The target is a collagen-like protein from Actinomycetes.

Target sequence: MLVAAMLMGTVSTQATAGGGGGHEGDGNCSHTCPHGPQGPPGPPGPPGPPGPPGPPGPTLPTLIVQETYTLTSGLNTGIAVCPPGTVITGGGMKTPLGGNNLTVQVYESYPSADNTWTLSFNNSASTTGSYVVYAICLPVTPAS

Starting design, a 63-residue minibinder: GMSEKEFYREIRKKARNVLENPHKPGNLDNLIKILEVLLKYLDDPELEKEVREAIEKYKKLAQ

Every structure and binding outcome here is a computed prediction; nothing has been measured.

The starting design is the first reference, and each step is compared with the best design so far. The first step is F7L/K24L. Binder Phe7, in helix 1, rests against target Ser112 and Thr116, while Lys24, in a binder loop, hydrogen-bonds to the backbone of target Ser73. The variant ranks worse. It has no reliable placement on the target, so the loss could stem from removing the aromatic ring, the hydrogen bond or both.

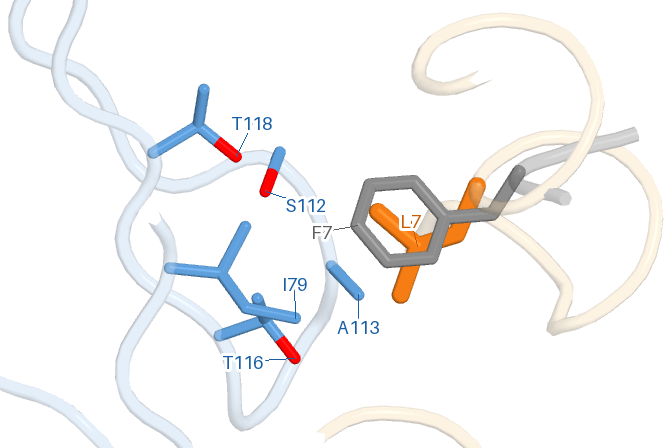
F7L, with the old side chain in gray, the new one in orange, and target Ile79, Ser112, Ala113, Thr116 and Thr118 in blue. These views use one predicted model apiece and draw its polar contacts as dashes; some don't hold up in repeat predictions, and the text doesn't count them.

F7K/I34S changes the same phenylalanine along with binder Ile34, which reaches from helix 2 to target Tyr69, Thr77, Gly78 and Ile79. Predicted binding is reduced, and the pose is uncertain. A small, polar serine probably covers these strand residues poorly, although the charge introduced at position 7 may also contribute.

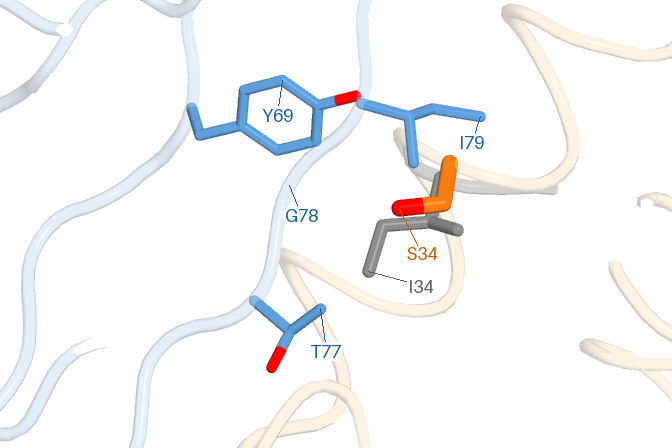
I34S beside target Tyr69, Thr77, Gly78 and Ile79.

Next, K24E/V37I reverses the charge of the loop lysine and enlarges binder Val37, which lies against target Glu67, Ile79 and Val81. Predicted binding is essentially unchanged, and the reference stays. Ile37 keeps the same partners, while Glu24 only grazes target Ser73. Elsewhere, binder Asn27 gains a hydrogen bond to target Thr72 and binder Lys40 loses its salt bridge to Glu67. Either the Lys24 bond matters little or the gains offset the losses.

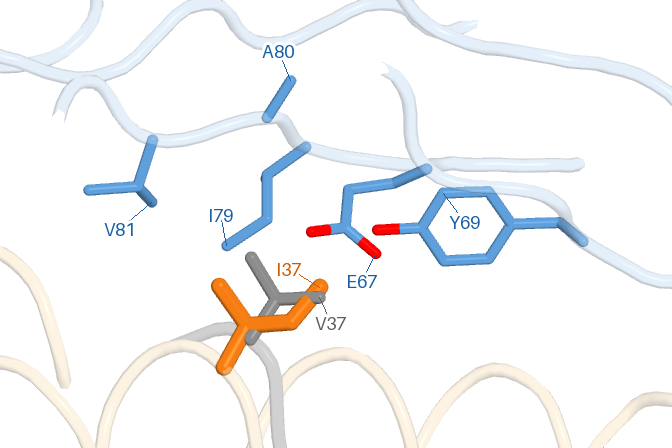
V37I among target Glu67, Tyr69, Ile79 and Val81.

F7H/Y41M replaces two aromatic binder residues: Phe7, on target Ser112 and Thr116, and Tyr41 of helix 2, which covers target Val81 through Pro84. This design ranks better and becomes the reference. The binder shifts, and His7 settles against target Pro83, Pro84 and Asn115, hydrogen-bonding to Asn115 and to the backbone of Cys82 and Pro83. Met41 retains contact with Val81 and Pro83. Binder Tyr8 now reaches Pro84 and binder Asn27 bonds to target Thr72 and Leu75, while binder Lys14 gives up a salt bridge to target Glu108. Histidine plausibly suits these loops because its flat ring can both pack and hydrogen-bond, though this step does not separate the two mutations.

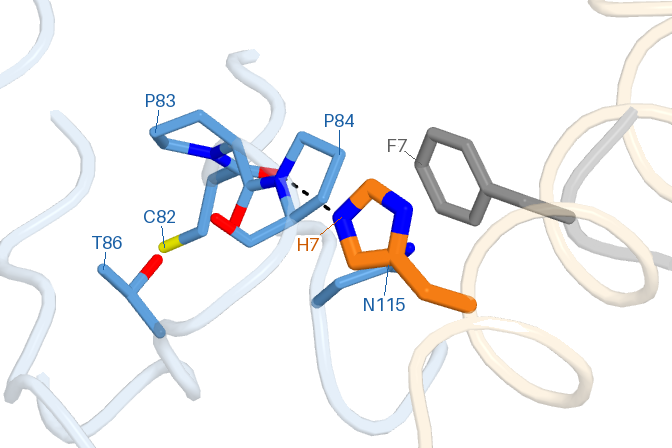
F7H near target Cys82, Pro83, Pro84 and Asn115, with the old binder laid onto the new pose.

E4D/K33A shortens binder Glu4, which touches target Pro84, and binder Lys33, which forms a salt bridge with target Glu67 and leans on Tyr69. Predicted binding is sharply reduced, and no dependable pose emerges. Losing the charge pair is a reasonable explanation, but the shorter reach of aspartate cannot be excluded.

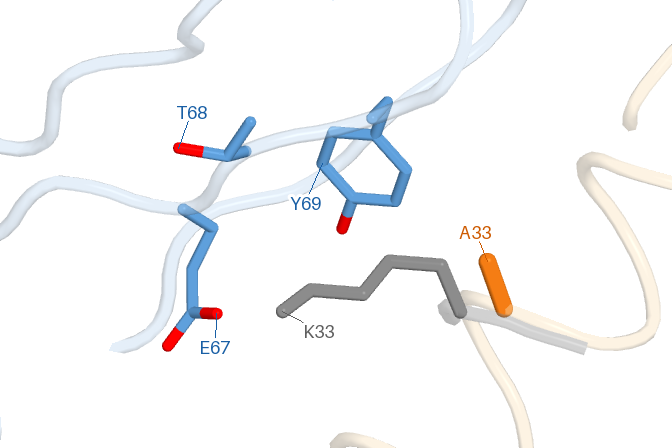
K33A with target Glu67, Thr68 and Tyr69.

E10F/I34Y puts aromatic rings in place of binder Glu10, which only brushes target Ala113 and Asn115, and Ile34, over the strand around target Gly78. The result ranks far worse, and its position on the target is unresolved. Tyrosine may be too large where helix meets strand, or phenylalanine may be ill suited to the polar loop.

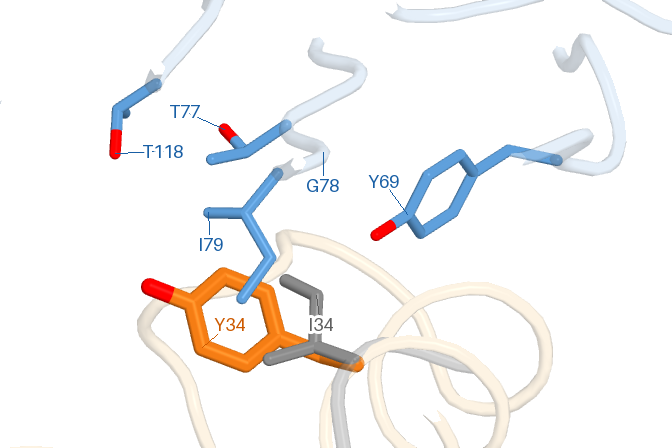
I34Y with target Tyr69, Thr77, Gly78, Ile79 and Thr118.

M41Y/E50K restores tyrosine where binder Met41 touches target Val81 and Pro83, and reverses the charge of Glu50, a helix 3 residue with no lasting target contact. Predicted binding is improved, so both mutations are carried forward. Tyr41 adds contact with target Pro84, Lys50 finds no steady partner, and His7 loses a backbone hydrogen bond to target Asn115. Aromatic rings generally pack well against proline, which makes tyrosine the likelier cause, but a longer-range effect of the charge remains possible.

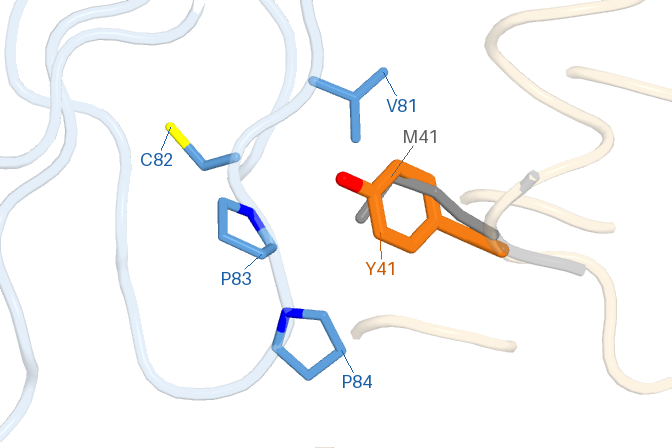
M41Y against target Val81, Cys82, Pro83 and Pro84.

H7L/Y41W alters two binder residues at the target's proline pair: His7, which also bonds to target Cys82 and Asn115, and Tyr41, which also touches target Val81. This combination ranks far worse. Trp41 keeps the tyrosine's partners, but Leu7 makes only glancing contact with target Ala113 and Thr116. The binder moves, losing the target contacts of its Tyr8 and Asn27. A leucine side chain cannot hydrogen-bond, which suggests that histidine's polar atoms help hold the pose, although tryptophan's bulk may play a part.

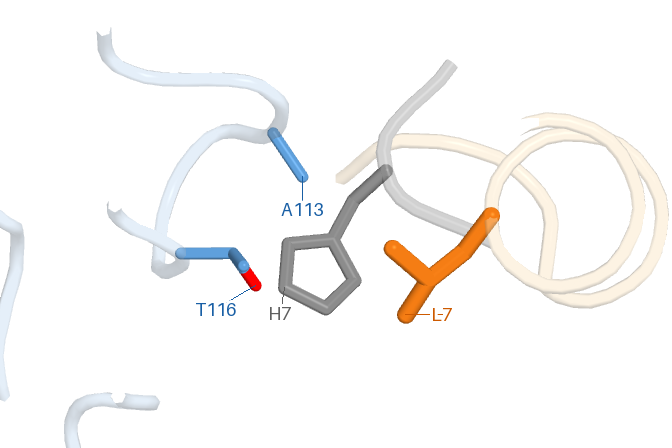
H7L near target Ala113 and Thr116, with the old binder laid onto the new pose.

In Y8H/G26D, the outgoing binder residues are Tyr8, resting on target Pro84, and loop residue Gly26, which scarcely reaches target Leu75. Predicted binding is reduced. Asp26 contacts Leu75 and hydrogen-bonds to its backbone, but neighboring Asn27 loses its own bond there, and His8 has no consistent contact. The loop seems merely to trade one bond for another while the packing at position 8 disappears.

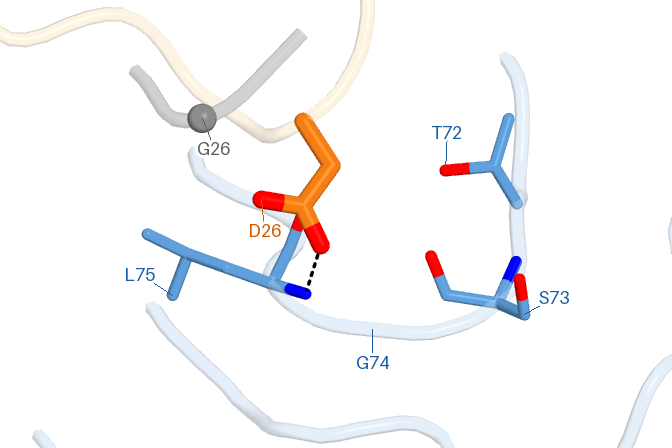
G26D beside target Thr72, Ser73, Gly74 and Leu75.

K33A now comes alone, removing the binder lysine that pairs with target Glu67 and lies along Tyr69. It ranks far worse than the reference. Ala33 still touches Tyr69, and the salt bridge is the only contact lost. This points to the charge pair as an important part of the interface, and suggests that K33A could explain the earlier E4D/K33A result.

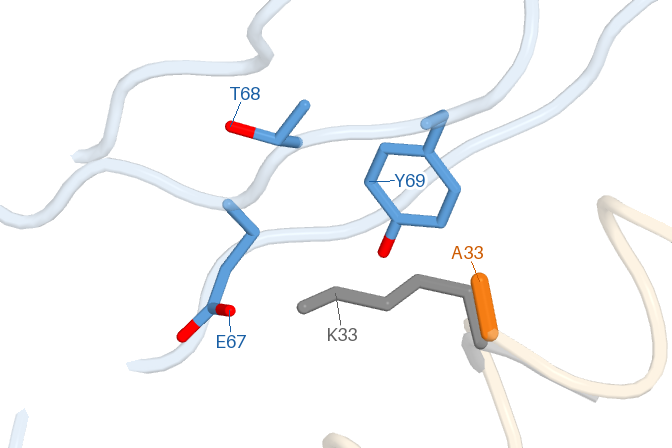
K33A opposite target Glu67, Thr68 and Tyr69.

Y8W/K14Y enlarges the binder ring on target Pro84 and replaces binder Lys14, which in this pose hydrogen-bonds to target Ser112. Predicted binding is greatly reduced. Trp8 touches both Pro83 and Pro84, and Tyr14 lies against target Ile79. Giving up a polar contact and a positive charge may cost more than the added packing returns, but the contacts do not clearly explain so large a drop.

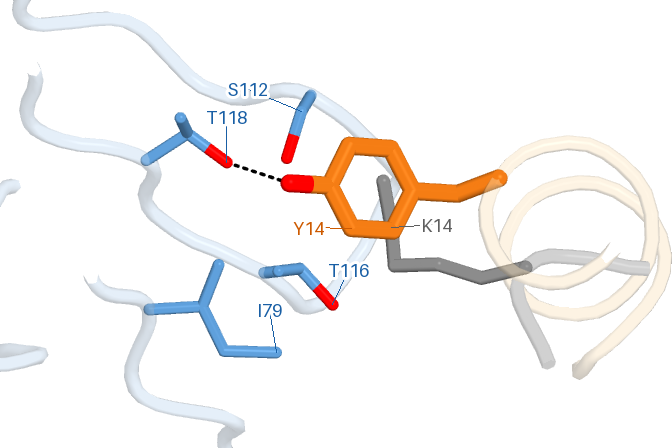
K14Y with target Ile79, Ser112, Thr116 and Thr118.

H7Q/K33H exchanges binder His7, lodged against the target's prolines and Asn115, and binder Lys33, the partner of target Glu67. The design ranks far worse and cannot be placed with confidence. Both replacements are polar, yet glutamine lacks a ring, and histidine is shorter than lysine and mostly uncharged at neutral pH. Either difference could be responsible.

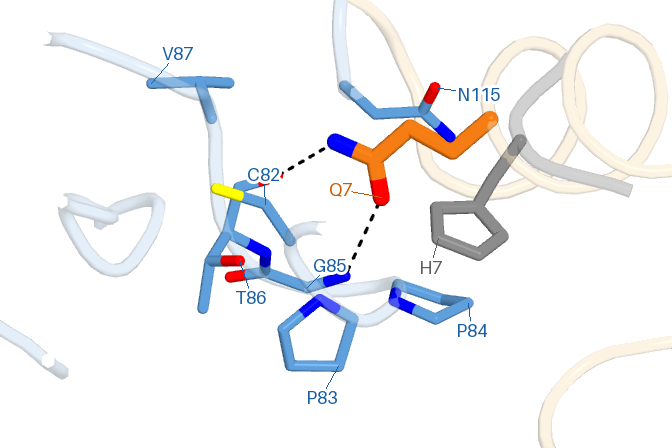
H7Q with target Cys82 through Val87 and Asn115.

E10Q turns an acid into an amide at binder Glu10, the helix 1 residue on the fringe of target Ala113 and Asn115. Predicted binding is improved, making this the new reference. Gln10 rests against target Asp114 and hydrogen-bonds to both its side chain and its backbone. Glutamate is probably repelled by that aspartate, whereas glutamine offers the same reach, no charge and a hydrogen-bond donor.

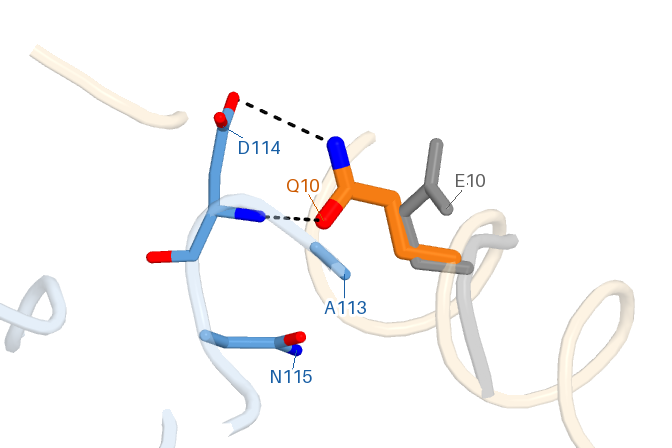
E10Q beside target Ala113, Asp114 and Asn115.

H7F/V37I returns phenylalanine to the place where binder His7 bonds to target Cys82 and Asn115, and adds a carbon to binder Val37 over target Glu67, Ile79 and Val81. The pair ranks far worse. Ile37 keeps those neighbors, but the pose shifts, Phe7 has no stable contact, and binder Met2 and Glu4 lose their packing against the target's loops. Since V37I was part of a neutral step earlier, the loss of histidine is the stronger suspect, although that comparison involves a different pose.

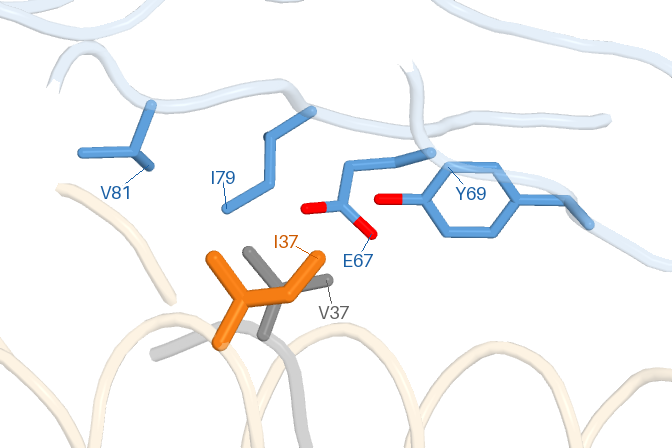
V37I facing target Glu67, Tyr69, Ile79 and Val81.

I34Y by itself replaces the binder isoleucine seated on target Tyr69, Thr77, Gly78 and Ile79. Predicted binding is steeply reduced, with no trustworthy pose. Because glycine has no side chain, Gly78 probably leaves a shallow hollow that isoleucine fills and a long, rigid tyrosine overfills.

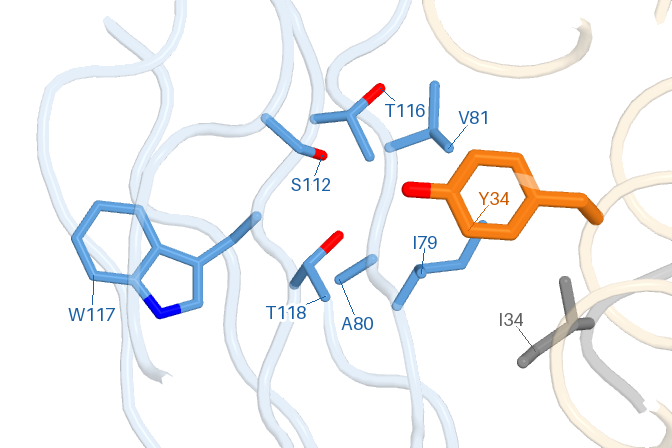
I34Y laid onto the earlier design's pose, near target Ile79, Val81, Ser112, Thr116 and Thr118.

V37L lengthens the binder valine that meets target Glu67, Ile79 and Val81. It ranks far worse. Leu37 touches the same residues, but binder Gln10 loses its hydrogen bonds to target Asp114, and binder Met2 leaves target Asn115. Leucine branches farther from the backbone than valine or isoleucine, so it may nudge the binder enough to disturb distant contacts.

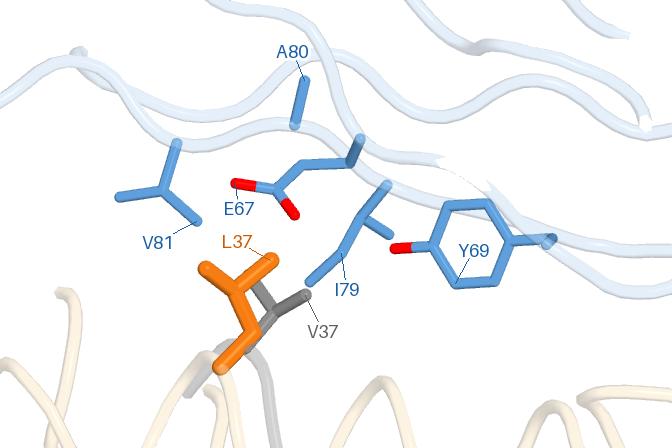
V37L among target Glu67, Tyr69, Ile79, Ala80 and Val81.

L38V shortens binder Leu38, a helix 2 residue in contact with target Ile79. Predicted binding is about the same, and the mutation is not kept. Val38 hardly reaches Ile79, but binder Lys14 now lies against it, perhaps making up the difference.

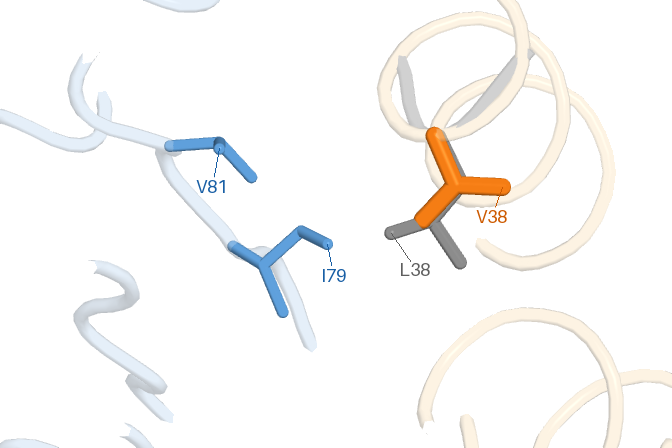
L38V with target Ile79 and Val81.

The best design overall is the reference set by E10Q. It carries F7H/E10Q/E50K relative to the start, ranks far better than the start, and has a confidently predicted interface.

Final design: GMSEKEHYRQIRKKARNVLENPHKPGNLDNLIKILEVLLKYLDDPELEKKVREAIEKYKKLAQ

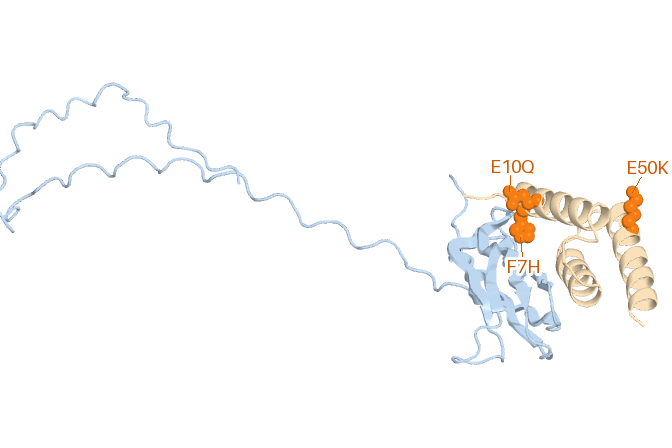
The whole final complex, with the target in pale blue, the binder in pale orange and the F7H/E10Q/E50K side chains as orange spheres.

The predictions favor a binder that lays helix 2 across the target's strands with closely fitted aliphatic side chains: isoleucine at 34 over target Gly78, and valine at 37 beside target Ile79 and Val81. Position 38 appears more forgiving. A long, positive side chain at 33 is favored for pairing with target Glu67, which binder Lys40 also engages. Binder Asn27 and Asn30 add hydrogen bonds along the strands, though neither is tested by mutation.

At the target's loops, the favored combination is histidine at 7 for packing and hydrogen bonds around target Cys82 and Asn115, tyrosines at 8 and 41 against the prolines, and a neutral amide at 10 facing target Asp114. Lys50 is carried along without evidence of its own effect.

The clearest things to avoid are an acid at 10, loss of the charge at 33, a bulky ring at 34 and leucine at 37. Replacing His7 or Tyr8 also looks unfavorable, although that evidence comes only from paired mutations. On this surface, predicted binding seems to depend more on matching shape and charge than on adding bulk.